# Antibody variants against a phage tail assembly chaperone-like protein

The target, a phage tail assembly chaperone-like domain-containing protein from Gammaproteobacteria: MLLDDVNESQITLRFSDFSEVRKAREPLLKEADDLINMAGDNDVNTDLFRHYRQELRDITSTYNNPEDVVWPQKPSLPQASA

The starting antibody Fv: VH: QITLKESGPTLVKPTQTLTLTCTFSGFSLSSYDMDASWIRQPPGKALEWLASIFSSDKTPNNPSLKSRLTVTKDTSKNQVVLTMTNMDPVDTATYYCARALYSYNEPAAFGVWGQGTLVTVSS VL: DIQMTQSPSSLSTSVGDRVTITCRASQGIDDKLAWYQQKPGKAPKLLIYAASSLHSGVASRFSGSGSGTDFTFTISSLQPEDVATYFCQQHYQAQWTFGQGTKLEIK

Predicted starting complex, target first:
Amino acid sequence: MLLDDVNESQITLRFSDFSEVRKAREPLLKEADDLINMAGDNDVNTDLFRHYRQELRDITSTYNNPEDVVWPQKPSLPQASA
Amino acid sequence: QITLKESGPTLVKPTQTLTLTCTFSGFSLSSYDMDASWIRQPPGKALEWLASIFSSDKTPNNPSLKSRLTVTKDTSKNQVVLTMTNMDPVDTATYYCARALYSYNEPAAFGVWGQGTLVTVSS
Amino acid sequence: DIQMTQSPSSLSTSVGDRVTITCRASQGIDDKLAWYQQKPGKAPKLLIYAASSLHSGVASRFSGSGSGTDFTFTISSLQPEDVATYFCQQHYQAQWTFGQGTKLEIK
């Protein structure tokens, strides 16, 4: 995954087809699943992470062109206090 | 378990705006169940996808119709609404709302369809 | 957009016959292809998705195969209730596109 602008919540990538988009999505989906499991294991509300995962699942359908794909911003887990 | 039903006018004059409503029914509906796509079929012709609304509220539109289409949802009424401006006789078609099933972590084909509503555009 | 070309446009055959319909995509779409049945005045009914996955409640005489650009839909033994128009659809990317259909009749 290539980053064009650090200040954007969206990332612009240059994919030539949706097969490349699907490949790039695989590790993001795995990371999203890990975040959901970690949030659940720590009694953190999982809705934000499930929303992020759903946007990833829909990414091949929410854009007409692979060149226009903008990835959702990954949410962070809250840090444990002290 | 979720069912869909289209409603709206059956006769529209050229240049008018069409507003169609897709009403969701089912036990235990939530606001996250409110994703839908609008698909039309002119008489005797192929289906044409118009627009979708996803649970993320993204609303992709068919590029050939992009400026004419708006999709919104009203979760309090379990409704998704299509607005299509500047209707023309070539837009005469049966209009469907449908929901995609998910396969391999993405939307796949349309597994649930409304009954459809015929909209005739004529003077 | 991805054009879907179906063949044949119409087909007339006998009860018990094997029916084959083909669909070709204008570019590679992996296995992201669906088949629908539509009877006059009714909404489409999903039969197959992901080229070969049978949708819930669909009779086992319906099957699909293919990947890339060339796909085949088969009815192993035609029944009277199978008189309908059949469509393919790519679900590889938006704009989703459909074939023109194959009208199936019984002699």

Antibody residues carry H: or L: for the heavy or light chain, and target residues have no prefix. Numbering is sequential along each chain.

The site comprises two helical stretches, F18 to L29 and R50 to D58, and the loop from T60 to N64. In the starting design, H:E106 of CDR-H3 forms salt bridges with R22 and R25, while H:Y102 hydrogen-bonds to Q54 and D58. CDR-H2 lays H:F54 across D58, S61 and T62, and CDR-L3 sets L:Y92 against F18 and R22.

All structures and outcomes here come from computation, not from measurement. Each trial makes several substitutions in the incumbent, the best design so far.

## 1. H:K58Q, H:N105Y, L:Y92I

The variant assessed here carries H:K58Q, H:N105Y and L:Y92I, and its predicted binding is far weaker than that of the start, which remains the incumbent. Isoleucine keeps the backbone hydrogen bond to R22 but loses the tyrosine's packing against F18 and R22 and its bonds to S19. The heavy-chain positions still touch T62 and L29, so the missing ring is the likeliest cause.

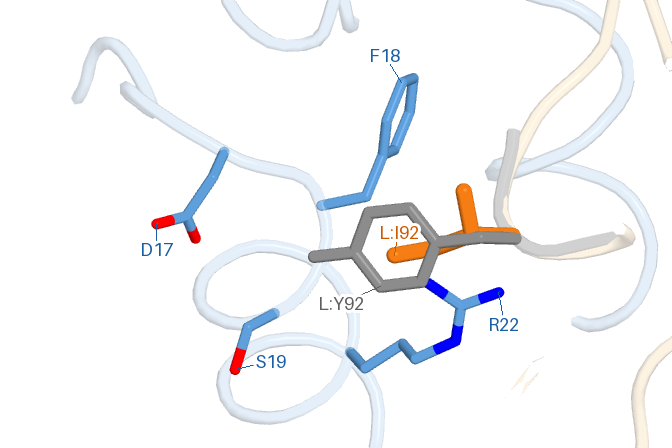
L:Y92I beside D17, F18, S19 and R22, with the old side chain gray, the new one orange and target residues blue. Dashes in these pictures mark polar contacts in a single prediction; the text counts only contacts that most of the models share.

## 2. H:S55D, H:Y102L, L:D30N

Given H:S55D, H:Y102L and L:D30N, the binder is predicted to perform like the incumbent, which stays. Leucine still lies against R57 but has no hydroxyl to offer Q54 and D58. New hydrogen bonds from H:D55 to H51 and from H:D35 to Q54 may compensate, while L:N30 preserves the bond to S19.

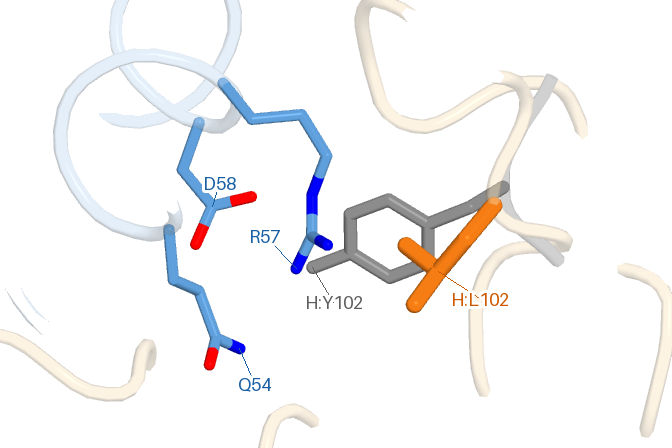
H:Y102L with Q54, R57 and D58.

## 3. H:Y104F, L:D30E, L:Q93G

With H:Y104F, L:D30E and L:Q93G, the binder is expected to bind more tightly, and it becomes the incumbent. Glycine gives up most of the contact with F18, but neighboring L:A94 gains a main-chain hydrogen bond with T60, and L:Q95 reaches N64. A more flexible CDR-L3 may settle better against the target loop. L:E30 loses the bond to S19, and neither ring at H:104 makes lasting contact.

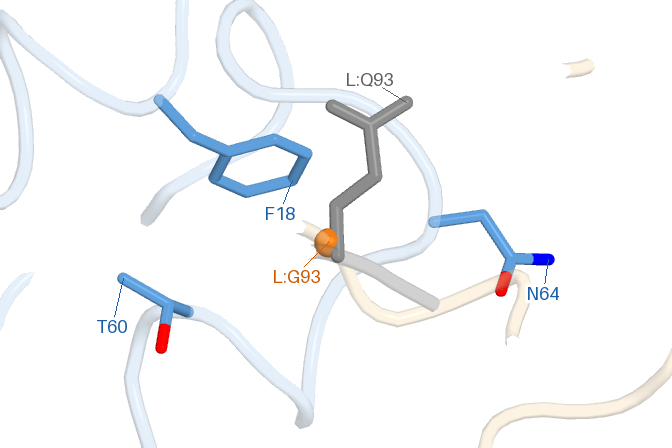
L:Q93G with F18, T60 and N64.

## 4. H:N105D, L:H91Q, L:A94M

For the H:N105D, L:H91Q and L:A94M variant, computed binding is on par with the incumbent's, and nothing is carried forward. Methionine loses the alanine's backbone bond to T60 and its contact with S61, perhaps offset by H:S103 bonding to R57 and H:K58 meeting Y63. H:D105 still rests on L29, and L:91 only grazes R22 with either side chain.

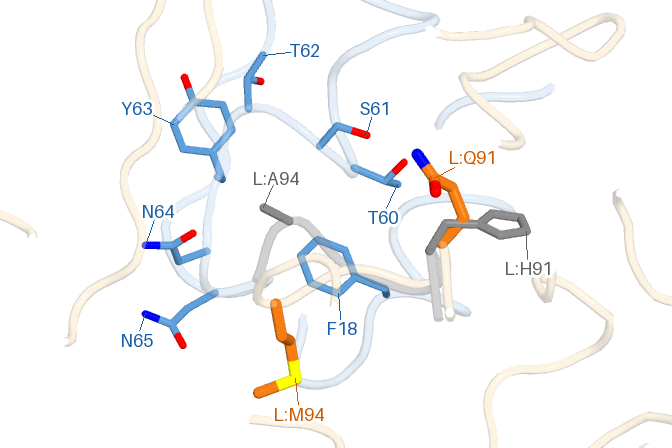
L:A94M and L:H91Q with F18 and the stretch from T60 to N65.

## 5. H:Y102F, H:E106S, L:E30M

Carrying H:Y102F, H:E106S and L:E30M, the binder falls far below the incumbent in the prediction. It cannot be placed reliably on the target, so only the old contacts can guide us. Serine lacks the charge that paired with R22 and R25, and phenylalanine lacks the hydroxyl that bonded to Q54 and D58. Since trial 2 tolerates losing that hydroxyl, I suspect the glutamate matters more.

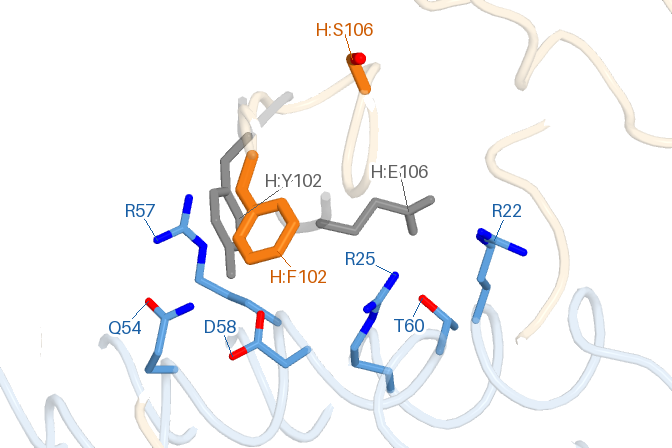
H:Y102F and H:E106S laid onto the earlier design's pose, with R22, R25, Q54 and D58.

## 6. H:E106S, H:P107R, L:G93L

With H:E106S, H:P107R and L:G93L, the binder is expected to bind far less tightly, so the incumbent stands. Serine hydrogen-bonds to R25, probably a poor replacement for the salt bridges, although H:R107 now pairs with D58. Leucine restores packing on F18, but the CDR-L3 contacts with D17, T60 and N64 disappear, so both chains may contribute to the drop.

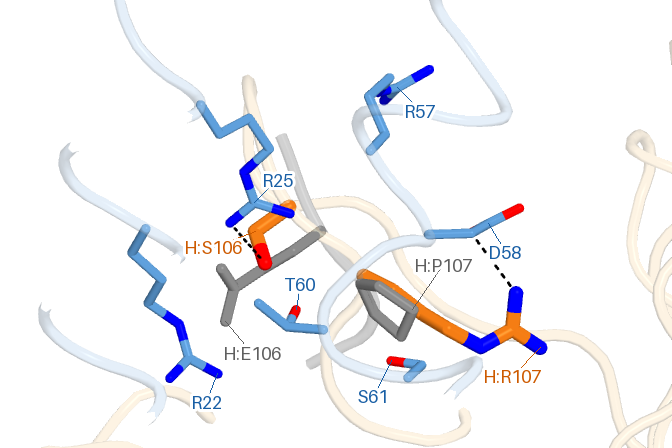
H:E106S and H:P107R with R22, R25, R57 and D58.

## 7. H:F54M, H:S55R, H:S56F

Here the variant is H:F54M, H:S55R and H:S56F, and its modelled binding is far weaker than the incumbent's. Methionine retains D58 but lets go of S61, while the arginine and the new phenylalanine both gain contact with H51. These contacts do not explain so large a fall. CDR-H2 may need the flat ring at H:54, or may accommodate two bulky neighbors poorly.

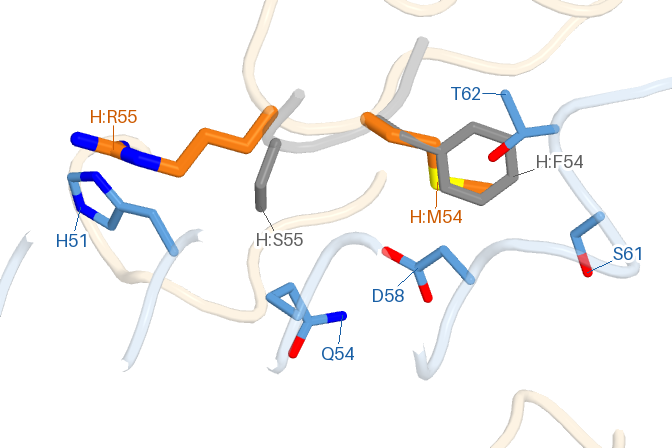
H:F54M and H:S55R with H51, Q54, D58, S61 and T62.

## 8. H:Y32I, H:K58S, L:Y92T

Assessed with H:Y32I, H:K58S and L:Y92T, the binder is predicted to underperform the incumbent. Threonine keeps F18 and the backbone bond to R22, but no longer reaches D17 or S19. In CDR-H1, isoleucine loses the tyrosine's contact with H51. New hydrogen bonds from H:S58 to T62 and from H:S56 to D58 apparently cannot make up for the lost rings.

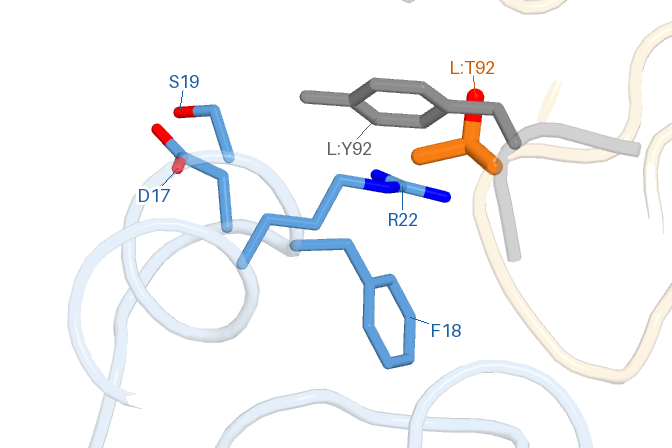
L:Y92T with D17, F18, S19 and R22.

## 9. H:F54T, H:E106I, L:Y92P

With H:F54T, H:E106I and L:Y92P, predicted binding is far weaker than the incumbent's, and no dependable binding geometry emerges. The substitutions remove the ring over D58 and S61, the charge facing R22 and R25, and the ring beside F18. Proline also restricts the CDR-L3 backbone. Any of these could be responsible.

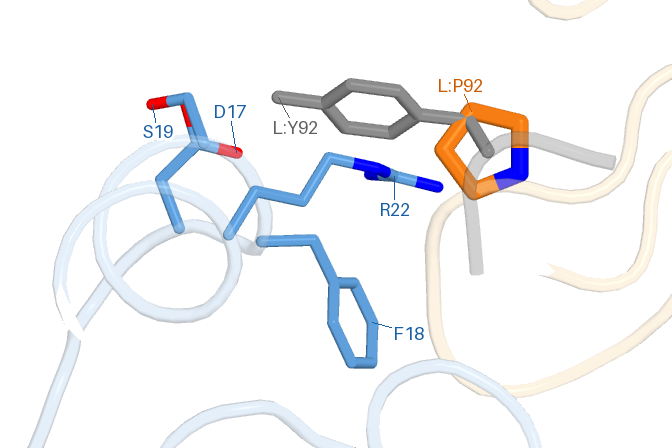
L:Y92P laid onto the earlier design's pose, with D17, F18, S19 and R22.

## 10. H:F54Y, H:S56D, H:E106L

This variant combines H:F54Y, H:S56D and H:E106L, and its computed binding is far weaker than the incumbent's. Its position on the target is again uncertain. In the old arrangement, leucine would leave R22 and R25 without their acidic partner, and aspartate would put a negative charge beside E55. Both seem unfavorable, and the effect of the added hydroxyl at H:54 cannot be separated from theirs.

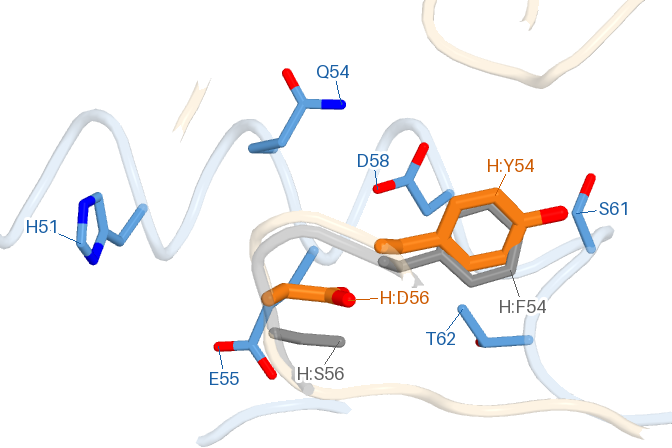
H:F54Y and H:S56D laid onto the earlier design's pose, with E55, D58, S61 and T62.

## 11. H:L101I, H:F104G, L:W96R

Given H:L101I, H:F104G and L:W96R, the binder is predicted to outperform the incumbent, and replaces it. Arginine hydrogen-bonds to S61 where tryptophan only leaned on it, and the backbone of H:G104 bonds to R57. H:E106 gains a bond to T60 and H:P107 closes onto D58, suggesting that glycine lets CDR-H3 fit more snugly. H:101 has no stable contact before or after.

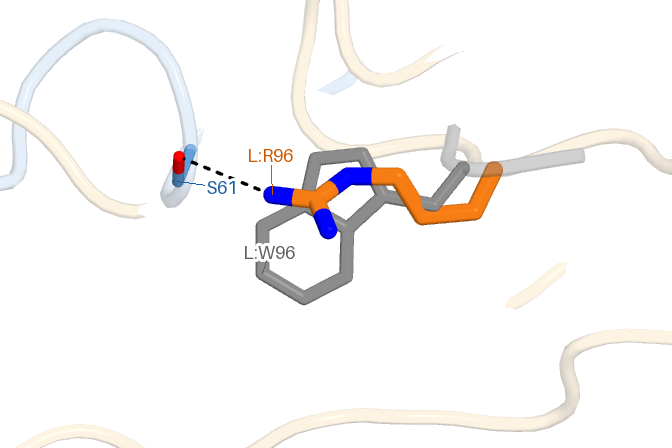
L:W96R with S61.

## 12. H:Y32N, H:D35N, H:G104D

With H:Y32N, H:D35N and H:G104D, the binder is expected to hold the target more tightly, and all three are carried forward. H:N32 trades the tyrosine's contacts with D47 for hydrogen bonds to H51 and the R50 backbone, and L:Y92 regains its bond to D17. H:D104 loses the bond to R57, which therefore seems dispensable. H:N35 makes no steady contact, though removing a charge there might ease repulsion from D58.

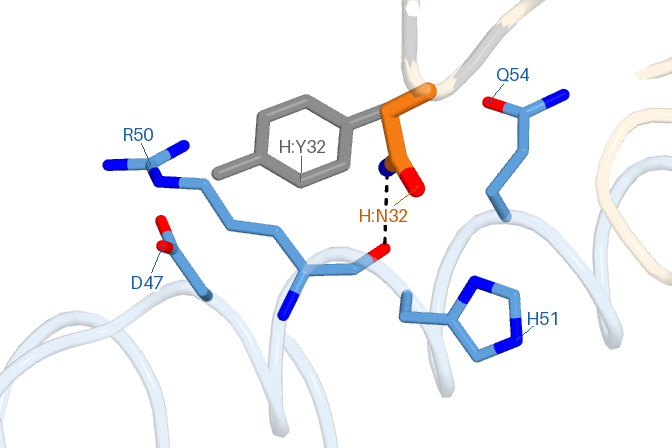
H:Y32N with D47, R50, H51 and Q54.

## 13. H:F54K, H:N61L, H:E106Q

For the H:F54K, H:N61L and H:E106Q variant, modelled binding is weaker than the incumbent's. Glutamine still hydrogen-bonds to R22 and R25 but cannot form salt bridges, which suggests that the charge itself is useful. However, H:K54 also gives up the ring's packing on D58 and T62, engaging only S61. The bond from H:61 to N64 uses the backbone and survives.

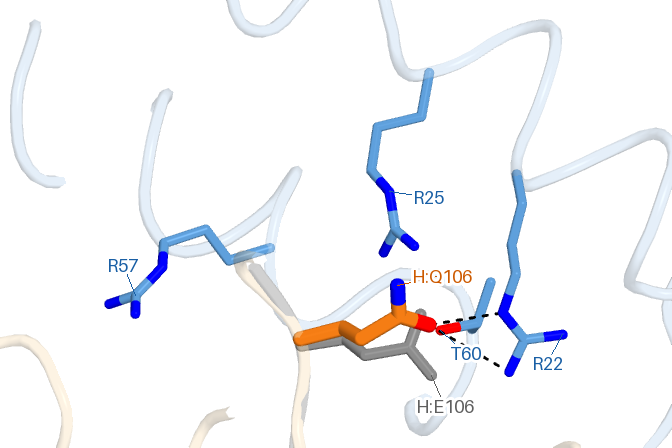
H:E106Q with R22, R25, R57 and T60.

## 14. H:S55M, H:Y102W, H:P107H

Carrying H:S55M, H:Y102W and H:P107H, the binder is predicted to trail the incumbent. Tryptophan covers Q54 and R57 without the tyrosine's hydrogen bonds, histidine bonds to D58 but leaves S61, and methionine spreads over H51, Q54 and E55. Nearby, H:N32 loses its bond to R50. Three larger side chains may crowd this helix, or CDR-H3 may miss the proline's rigidity.

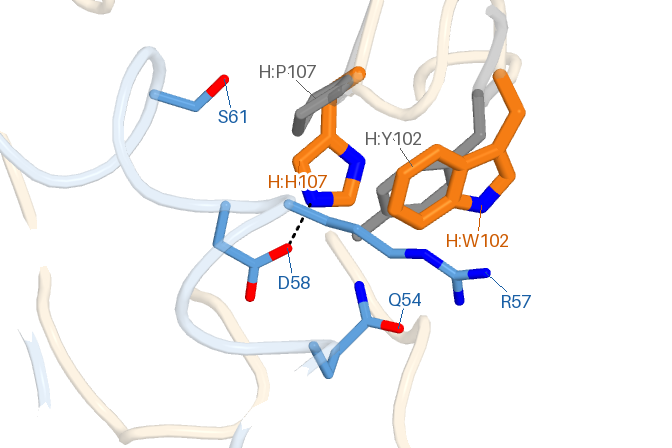
H:Y102W and H:P107H with Q54, R57, D58 and S61.

## 15. H:N105G, L:G93Q, L:Q95N

With H:N105G, L:G93Q and L:Q95N, the binder is expected to bind much as before, and the incumbent is kept. H:G105 abandons L29 and L:Y92 leaves D17, while L:Q93 recovers F18 and L:R96 bonds to S61. L:95 still only brushes N64. Gains and losses may balance, and the uneventful return of glutamine cautions against crediting L:G93 alone for trial 3.

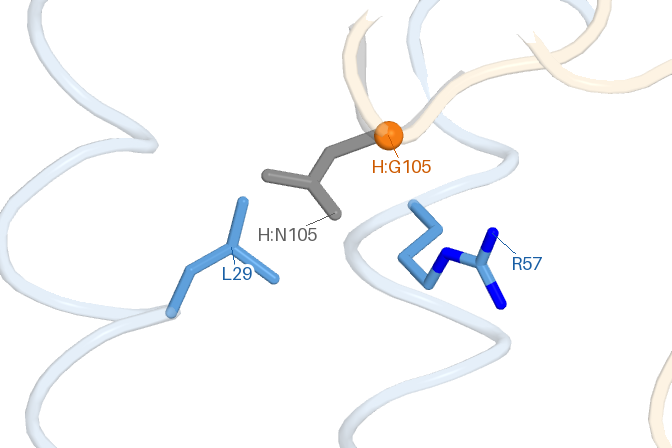
H:N105G with L29 and R57.

## 16. H:N32Y, H:P107E, L:K32D

The variant here has H:N32Y, H:P107E and L:K32D, and its computed binding is weaker than the incumbent's. L:D32 turns a like-charge encounter with R22 into a salt bridge, which should help. But H:E107 loses the proline's packing on D58, an acidic neighbor likely to repel it, and H:Y32 lacks the asparagine's hydrogen bonds. CDR-H2 also loses contacts with Y63 and N64.

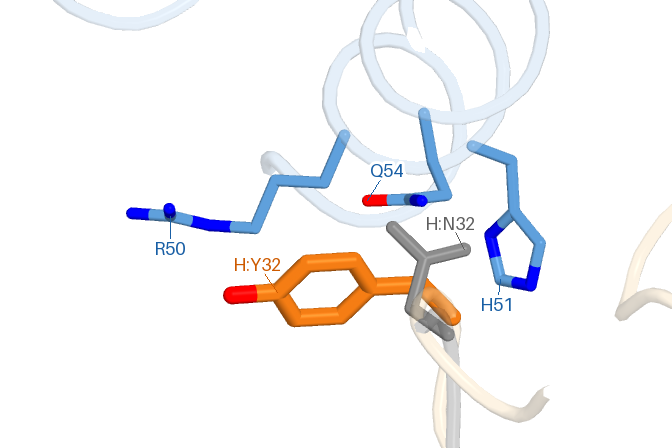
H:N32Y with R50, H51 and Q54.

## 17. H:N32Y, H:S56N, L:Q95N

Assessed with H:N32Y, H:S56N and L:Q95N, the binder is predicted to perform like the incumbent, which stays. This time the tyrosine hydrogen-bonds to D47 while lying against R50 and H51. H:N56 adds a bond to E55, and L:N95 remains peripheral. Tyrosine thus seems acceptable at H:32, which points toward the other substitutions in trial 16 and leaves the source of the gain in trial 12 open.

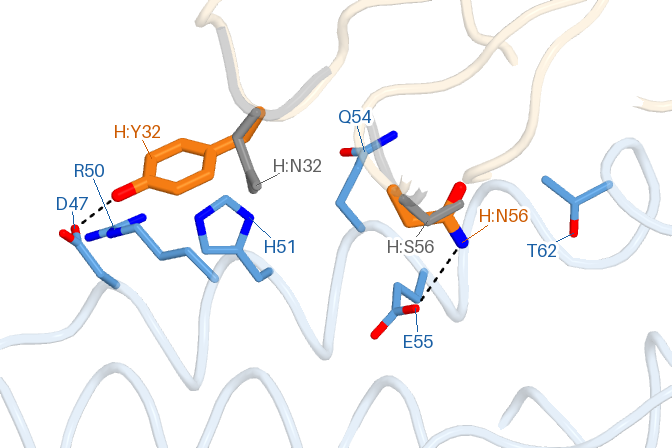
H:N32Y and H:S56N with D47, R50, H51 and E55.

## The best design

The design from trial 12 ranks highest, with a confidently modelled interface and predicted binding far stronger than the start's. It differs from the start by H:Y32N, H:D35N, H:L101I, H:Y104D, L:D30E, L:Q93G and L:W96R.

Its sequence: VH: QITLKESGPTLVKPTQTLTLTCTFSGFSLSSNDMNASWIRQPPGKALEWLASIFSSDKTPNNPSLKSRLTVTKDTSKNQVVLTMTNMDPVDTATYYCARAIYSDNEPAAFGVWGQGTLVTVSS VL: DIQMTQSPSSLSTSVGDRVTITCRASQGIEDKLAWYQQKPGKAPKLLIYAASSLHSGVASRFSGSGSGTDFTFTISSLQPEDVATYFCQQHYGAQRTFGQGTKLEIK

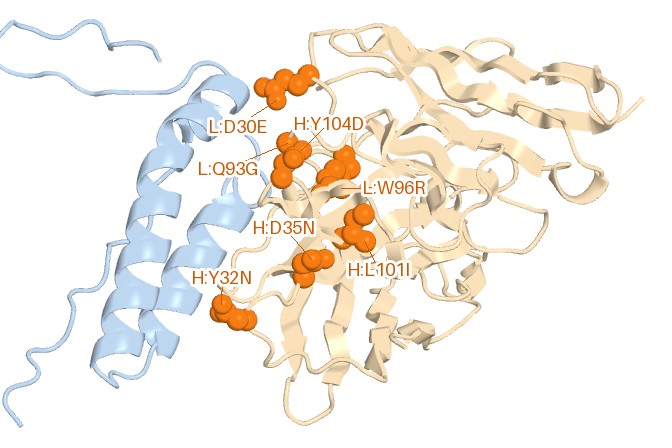
The whole final complex, with the target pale blue, the binder pale orange and side chains that differ from the start as orange spheres.

## What this target wants

Because substitutions always come in groups, each positional preference is an inference. The predictions most consistently favor a glutamate at H:106 facing R22 and R25, a tyrosine at L:92 supplying both packing and hydrogen bonds around D17, F18 and S19, and a phenylalanine at H:54 over D58, S61 and T62. They also favor proline at H:107, beside D58 and S61. Every variant that replaces one of these ranks lower.

Around that core, the favored design offers hydrogen-bonding side chains to the R50 to D58 helix from H:32 and H:102, and backbone bonds to the following loop from L:94 and H:61. There is latitude here: in suitable company, H:32 can be asparagine or tyrosine, H:102 tyrosine or leucine, and H:105 as small as glycine.

The predictions disfavor neutralizing H:106, stripping the rings from L:92 or H:54, and loading H:55, H:56 or H:107 with bulky side chains, even when those changes bring new contacts.